The target is a response regulatory domain-containing protein.

Target sequence: MRRLMIADGSDVVRKVGKRILSGMGFLVSEAASSLDALVRCEAELPNILIVDAGLEGALDLIGNIRRLPEGASVKIYYCVVEADLRKMMAGKRAGADDFLLKPFDRKILTNVFASQSMAA

Starting nanobody, numbered sequentially along its chain: EVQLVESGGGLVQPGGSLTLSCAASGFSFSLFIMAWYRQAPGKKRELVAGVLPNGKTFYMDSVKGRFTISRDNAKNSVYLQMNSLRAEDTAVYYCAALKPKNLAEEYWGQGTLVTVSS

Predicted starting complex, target first:
Amino acid sequence: MRRLMIADGSDVVRKVGKRILSGMGFLVSEAASSLDALVRCEAELPNILIVDAGLEGALDLIGNIRRLPEGASVKIYYCVVEADLRKMMAGKRAGADDFLLKPFDRKILTNVFASQSMAA
Amino acid sequence: EVQLVESGGGLVQPGGSLTLSCAASGFSFSLFIMAWYRQAPGKKRELVAGVLPNGKTFYMDSVKGRFTISRDNAKNSVYLQMNSLRAEDTAVYYCAALKPKNLAEEYWGQGTLVTVSS
Repeated sequence: MRRLMIADGSDVVRKVGKRILSGMGFLVSEAASSLDALVRCEAELPNILIVDAGLEGALDLIGNIRRLPEGASVKIYYCVVEADLRKMMAGKRAGADDFLLKPFDRKILTNVFASQSMAA
Repeated sequence: EVQLVESGGGLVQPGGSLTLSCAASGFSFSLFIMAWYRQAPGKKRELVAGVLPNGKTFYMDSVKGRFTISRDNAKNSVYLQMNSLRAEDTAVYYCAALKPKNLAEEYWGQGTLVTVSS
């Protein structure tokens, strides 16, 4: 079962995302802050990490994950409210692999992640 | 039964010190991340400091150099030494035990109040 972490300051976004992604067969964990995410990642890396761009220290978190042993293997999605080219470039420079636009729902998450589930 | 019991909170003047203690029972303490969180009135609960099973520590920026987290696996206890306390450190402090893998296992204490006021 593939591990996925949602790092987002919004309880609603994390709970909705966890419900949907768990239904696809992911083992989903949550972090409410960049520090919380880093502490959990130091103990065990996820296969996929979704980082909200609005999270304080989001870019530093991405960089810190990439410097961890095996951190290059984590697929990191930088989650943004709008397709702001400067934010997307900053996420890419920090080490994000791809992007996710908010708001997202079951259709959007299915389109992005369904093929990445171990159960499939 | 899992129990996390915090102690050491109280009223202290700015610049003062407190040591928080958390006594744990009912789980394999040495396998867990141990952490202190705090929640100030009207604010979200935030991670203050954490210590991994391997002893590595983490601190939020505003407490670095002032707070020290430590664990004693023989006593199943975790501590937070808080020095140079400021009014903004006023909060309910919670001890938490977080298991890294497959994580439905998070345990929380009931909290201990720290008030920093002149």

All structures and outcomes here are predictions from a structural model, plausible but untested by experiment.

## Trial 1: Position 52

Q: What happens on changing leucine 52 to lysine in the binder's CDR2?

A: The variant ranks far lower than the starting design, which remains the current lead. Leu52 rests against the target's Glu42, and with lysine the binder cannot be placed reliably. A positive charge might seem suited to glutamate, but this spot appears to prefer leucine's nonpolar shape.

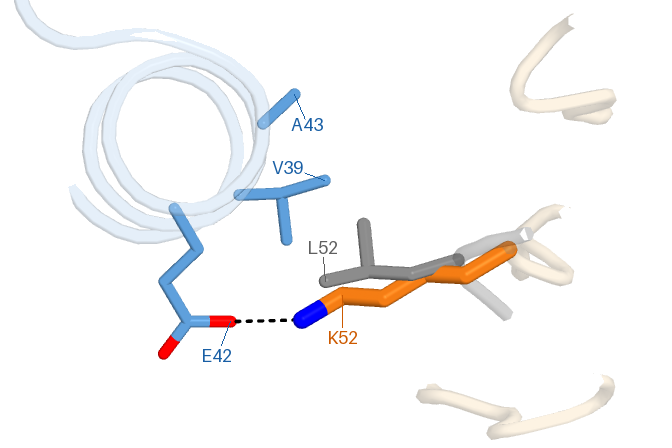
Leucine 52 to lysine, with the old side chain gray, the new one orange, and target residues Val39, Glu42 and Ala43 blue. Only one of the repeated predictions is pictured each time, with dashes for its possible hydrogen bonds; some don't hold up in repeat predictions, and the text doesn't count them.

## Trial 2: Position 52

Q: How does leucine 52 to valine fare instead?

A: It ranks lower than the current lead, and Leu52 stays. The variant's binding geometry is uncertain. Valine is nonpolar but shorter, so it may fail to reach the target's Glu42.

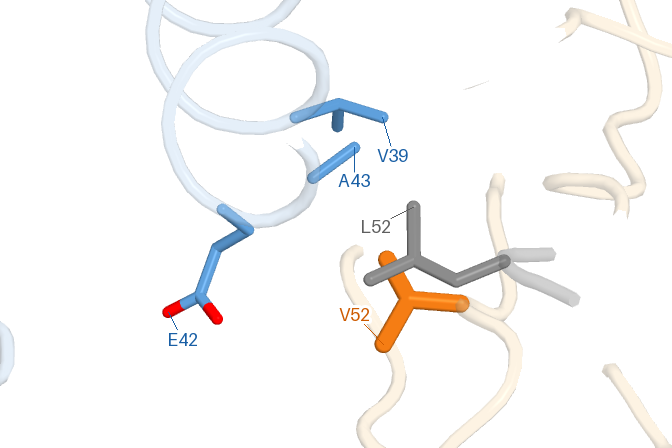
Leucine 52 to valine, beside target residues Val39, Glu42 and Ala43.

## Trial 3: Position 58

Q: Also in CDR2, what does phenylalanine 58 to asparagine do?

A: The modelled interaction gets weaker, so Phe58 is retained. Its ring covers Leu35, Leu38, Val39 and Glu42 on a target helix. Asparagine yields no dependable complex, probably because a small polar group covers this largely hydrophobic patch poorly.

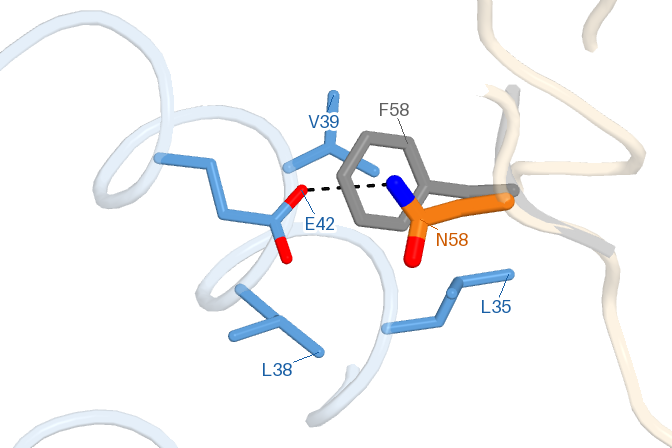
Phenylalanine 58 to asparagine, with target residues Leu35, Leu38, Val39 and Glu42.

## Trial 4: Position 58

Q: And phenylalanine 58 to glutamine?

A: This variant is expected to be a much weaker binder than the current lead and is dropped. Again, no clear pose emerges. Glutamine is longer than asparagine, but extra reach apparently cannot make an amide replace the ring.

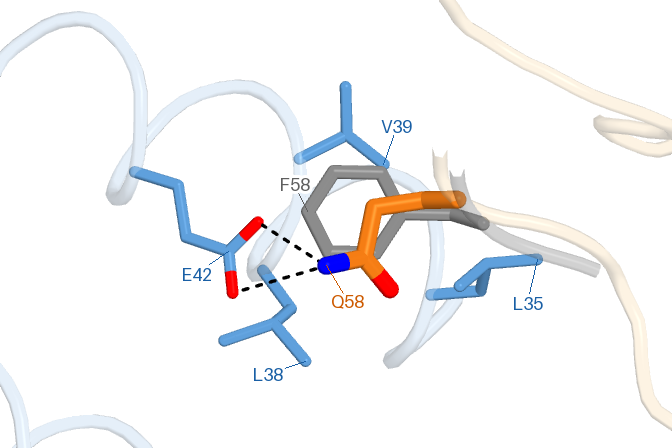
Phenylalanine 58 to glutamine, with target residues Leu35, Leu38, Val39 and Glu42.

## Trial 5: Position 100

Q: What follows from changing proline 100 to methionine in CDR3?

A: The design ranks higher and becomes the current lead. Both residues touch the target's Ala43, so the contact changes lie elsewhere. The binder's Tyr37 now packs against target Asp36 and hydrogen-bonds to target Arg40. Binder Leu98 also meets Arg40, while binder Leu52 loses contact with target Glu42. Removing proline's backbone constraint may let the loop and its neighbours settle more closely.

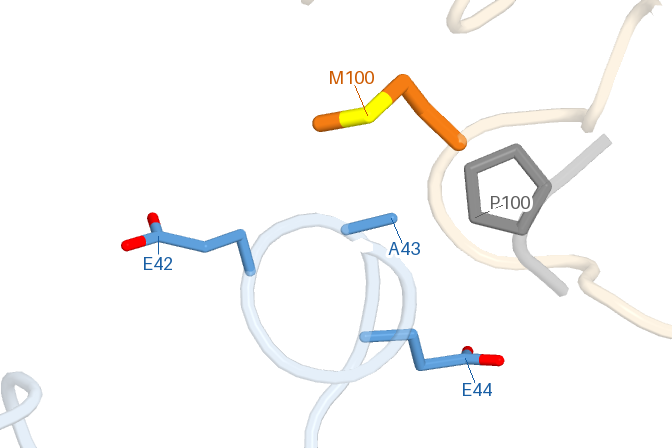
Proline 100 to methionine, near target residues Glu42, Ala43 and Glu44.

## Trial 6: Position 31

Q: How does the design respond to leucine 31 to isoleucine in CDR1?

A: It ranks far lower, and Leu31 stays. Leu31 has no persistent target contact, yet the variant lacks a trustworthy pose. The contacts do not explain this, though branching nearer the backbone could disturb the loop.

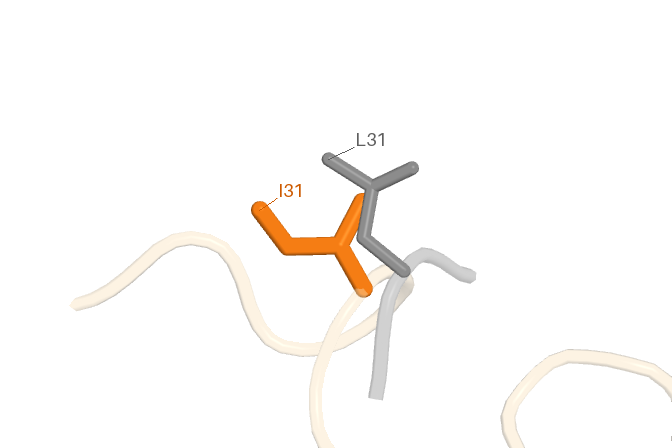
Leucine 31 to isoleucine, with no target residue near enough to draw.

## Trial 7: Position 100

Q: What is the effect of methionine 100 to tyrosine in CDR3?

A: The modelled interaction gets much weaker, so Met100 remains. Tyrosine touches the target's Ala43 just as methionine does, leaving no explanation in the contacts. A rigid ring may fit less comfortably than a flexible chain.

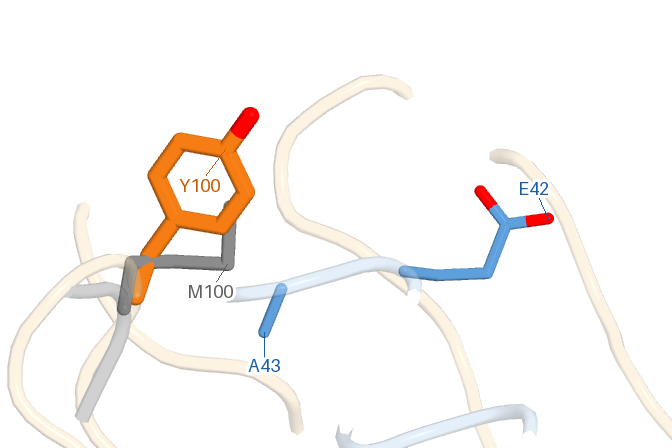
Methionine 100 to tyrosine, beside target residues Glu42 and Ala43.

## Trial 8: Position 98

Q: Nearby in CDR3, how does leucine 98 to phenylalanine fare?

A: A much weaker binder is expected, and the substitution is set aside. Leu98 lies against the target's Arg40, whereas the variant has no convincing placement. The larger ring may crowd the arginine.

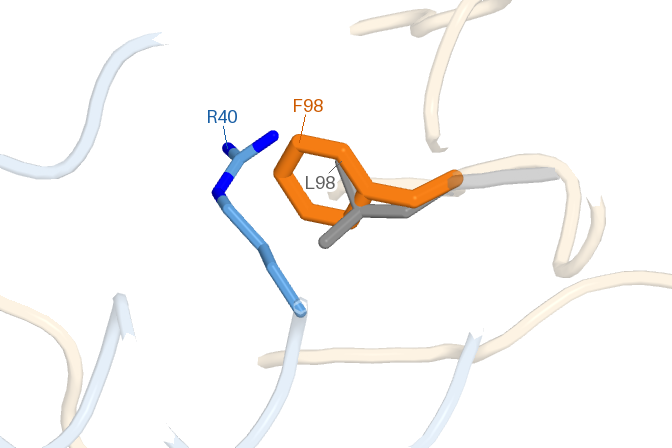
Leucine 98 to phenylalanine, overlaid on the earlier design's pose, with target Arg40.

## Trial 9: Position 104

Q: What does alanine 104 to asparagine do in CDR3?

A: The modelled interaction gets stronger, making this the current lead. Ala104 has no lasting target contact, but Asn104 reaches Leu27 on a target strand. Binder Lys101 gains a backbone-to-backbone hydrogen bond with target Ala43, and the backbone of binder Leu103 bonds to target Glu44. Binder Leu52 also regains target Glu42. The benefit plausibly comes from seating the whole loop better.

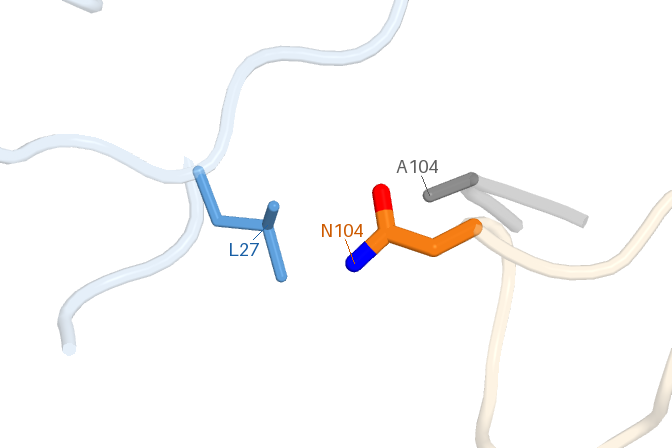
Alanine 104 to asparagine, beside target Leu27.

## Trial 10: Position 28

Q: What comes of serine 28 to threonine in CDR1?

A: It ranks about the same, so the current lead is unchanged. Neither residue steadily engages the target, which probably leaves the added methyl group little to affect.

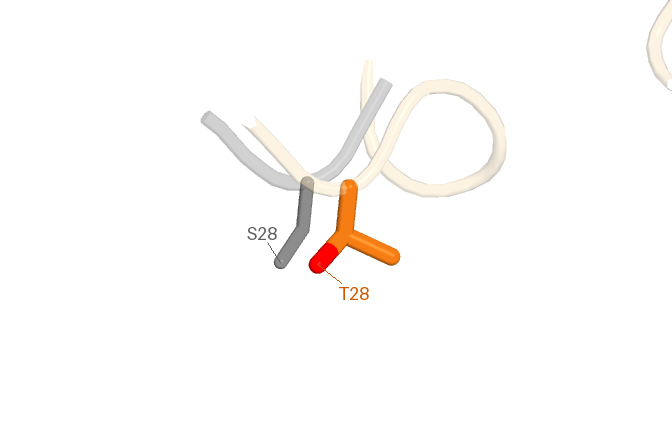
Serine 28 to threonine, with no target residue near enough to draw.

## Trial 11: Position 56

Q: How does lysine 56 to leucine in CDR2 affect the design?

A: It ranks far lower, and Lys56 is kept. The lysine forms a salt bridge with the target's Glu42, which uncharged leucine cannot make. The variant's pose is unresolved, suggesting that this charge pair helps anchor the binder.

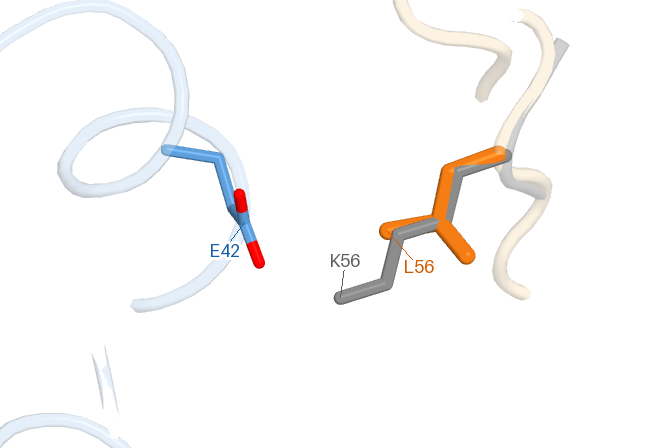
Lysine 56 to leucine, overlaid on the earlier design's pose, with target Glu42.

## Trial 12: Position 98

Q: With Asn104 now in the binder's CDR3, what does leucine 98 to phenylalanine do?

A: The modelled interaction again gets much weaker, and Leu98 stays. Its packing against target Arg40 gives way to an uncertain complex. The same result in two backgrounds suggests limited room here.

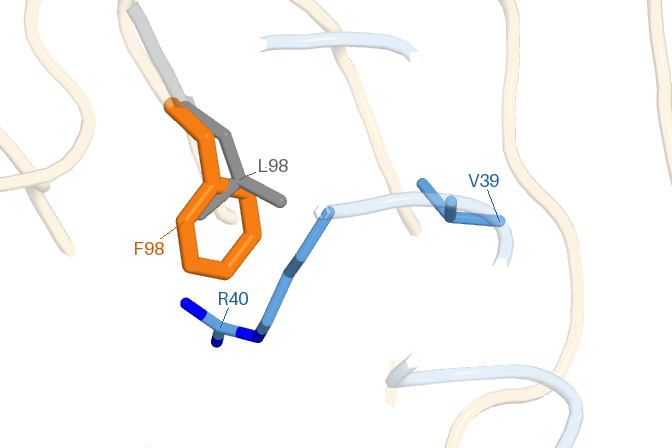
Leucine 98 to phenylalanine, overlaid on the earlier design's pose, with target Val39 and Arg40.

## Trial 13: Position 100

Q: What about methionine 100 to phenylalanine in CDR3?

A: The variant is expected to be a much weaker binder and is discarded. Contact with target Ala43 persists, but binder Leu103 loses its backbone hydrogen bond to target Glu44. Since tyrosine also does poorly, the ring itself is the likely problem, perhaps by displacing the loop.

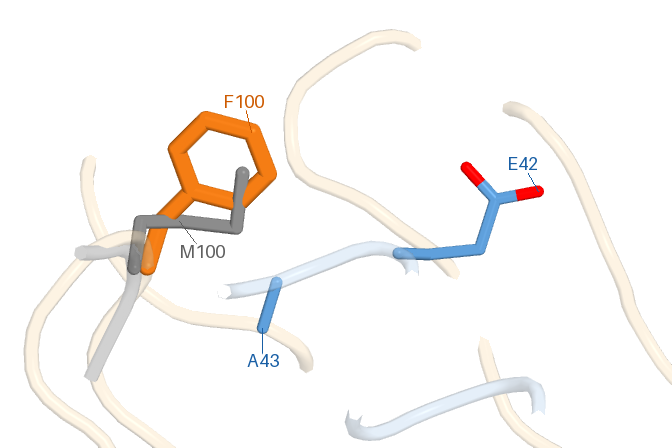
Methionine 100 to phenylalanine, beside target residues Glu42 and Ala43.

## Trial 14: Position 50

Q: What results from glycine 50 to alanine in CDR2?

A: The variant is expected to be a stronger binder and takes over as the current lead. Gly50 makes no stable target contact, while alanine's methyl group meets the target's Val39. It probably fills a small gap beside this hydrophobic side chain.

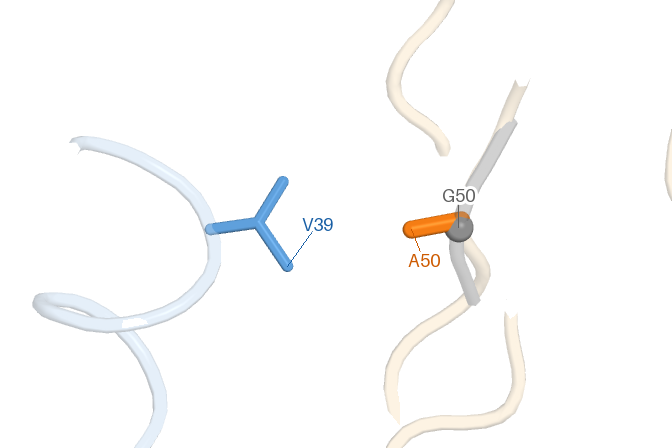
Glycine 50 to alanine, beside target Val39.

## Trial 15: Position 58

Q: How does phenylalanine 58 to methionine in CDR2 compare?

A: It ranks about level with the current lead, which keeps Phe58. Methionine still covers the target's Leu35, Leu38 and Val39, losing only Glu42. Set beside asparagine and glutamine, this suggests that hydrophobic bulk matters more here than aromaticity.

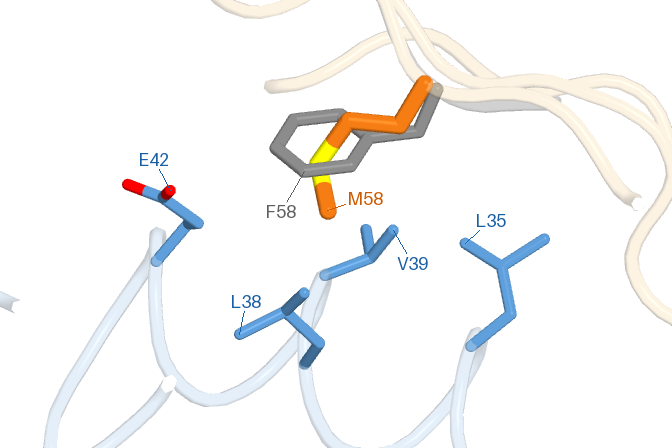
Phenylalanine 58 to methionine, with target residues Leu35, Leu38, Val39 and Glu42.

## Trial 16: Position 33

Q: What happens with isoleucine 33 to tryptophan in CDR1?

A: The design ranks far lower, so Ile33 remains. Isoleucine sits against the target's Val39 and Ala43, whereas tryptophan meets Val39 and Arg40. Packing is also lost between binder Tyr37 and target Asp36, binder Phe58 and target Leu35, and binder Leu98 and target Arg40. The bulky indole seems to wedge the surfaces apart.

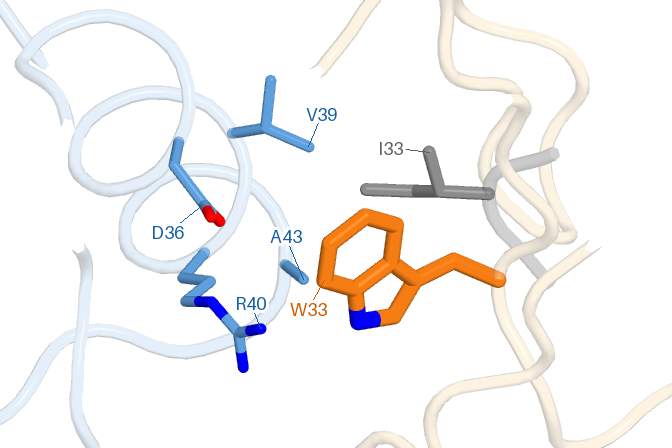
Isoleucine 33 to tryptophan, with target residues Asp36, Val39, Arg40 and Ala43.

## Trial 17: Position 59

Q: What does tyrosine 59 to tryptophan do in CDR2?

A: The modelled interaction is essentially unchanged, and Tyr59 stays. Either ring only grazes the target's Leu35, so this position probably contributes little.

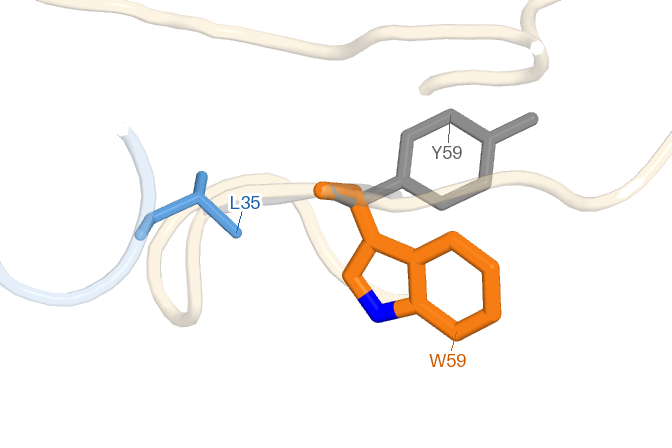
Tyrosine 59 to tryptophan, near target Leu35.

## What the target wants

The best design overall comes from trial 14 and ranks far higher than the start. It combines glycine 50 to alanine, proline 100 to methionine and alanine 104 to asparagine.

Final sequence: EVQLVESGGGLVQPGGSLTLSCAASGFSFSLFIMAWYRQAPGKKRELVAAVLPNGKTFYMDSVKGRFTISRDNAKNSVYLQMNSLRAEDTAVYYCAALKMKNLNEEYWGQGTLVTVSS

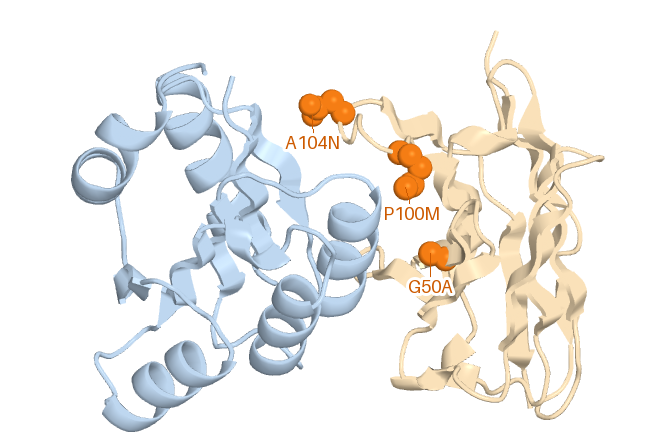
The final complex, with the target pale blue, the binder pale orange, and side chains that differ from the start as orange spheres.

The predictions favor a close hydrophobic fit along the target helix bearing Leu35, Leu38, Val39 and Ala43. The binder supplies it through Ile33, framework Leu47, a small alanine at 50, and phenylalanine or methionine at 58.

Around that patch, they favor partners for the charged residues. Target Glu42 takes a salt bridge from binder Lys56 and packing from Leu52. Target Arg40 pairs with binder Glu106 and rests against Leu98 and Leu103, while binder Tyr37 hydrogen-bonds to target Asp36 and Arg40. In CDR3, flexible Met100 and polar Asn104 are preferred, accompanied by backbone hydrogen bonds to target Ala43 and Glu44. The roles of binder Tyr37, Leu47, Leu103 and Glu106 rest on contacts alone, since no trial varies them.

The predictions disfavor aromatic rings at binder positions 33, 98 and 100, polar amides at 58, lysine or valine at 52, and loss of the charge at 56. They also disfavor isoleucine at 31, a reminder that a conservative substitution can be costly even without a direct target contact.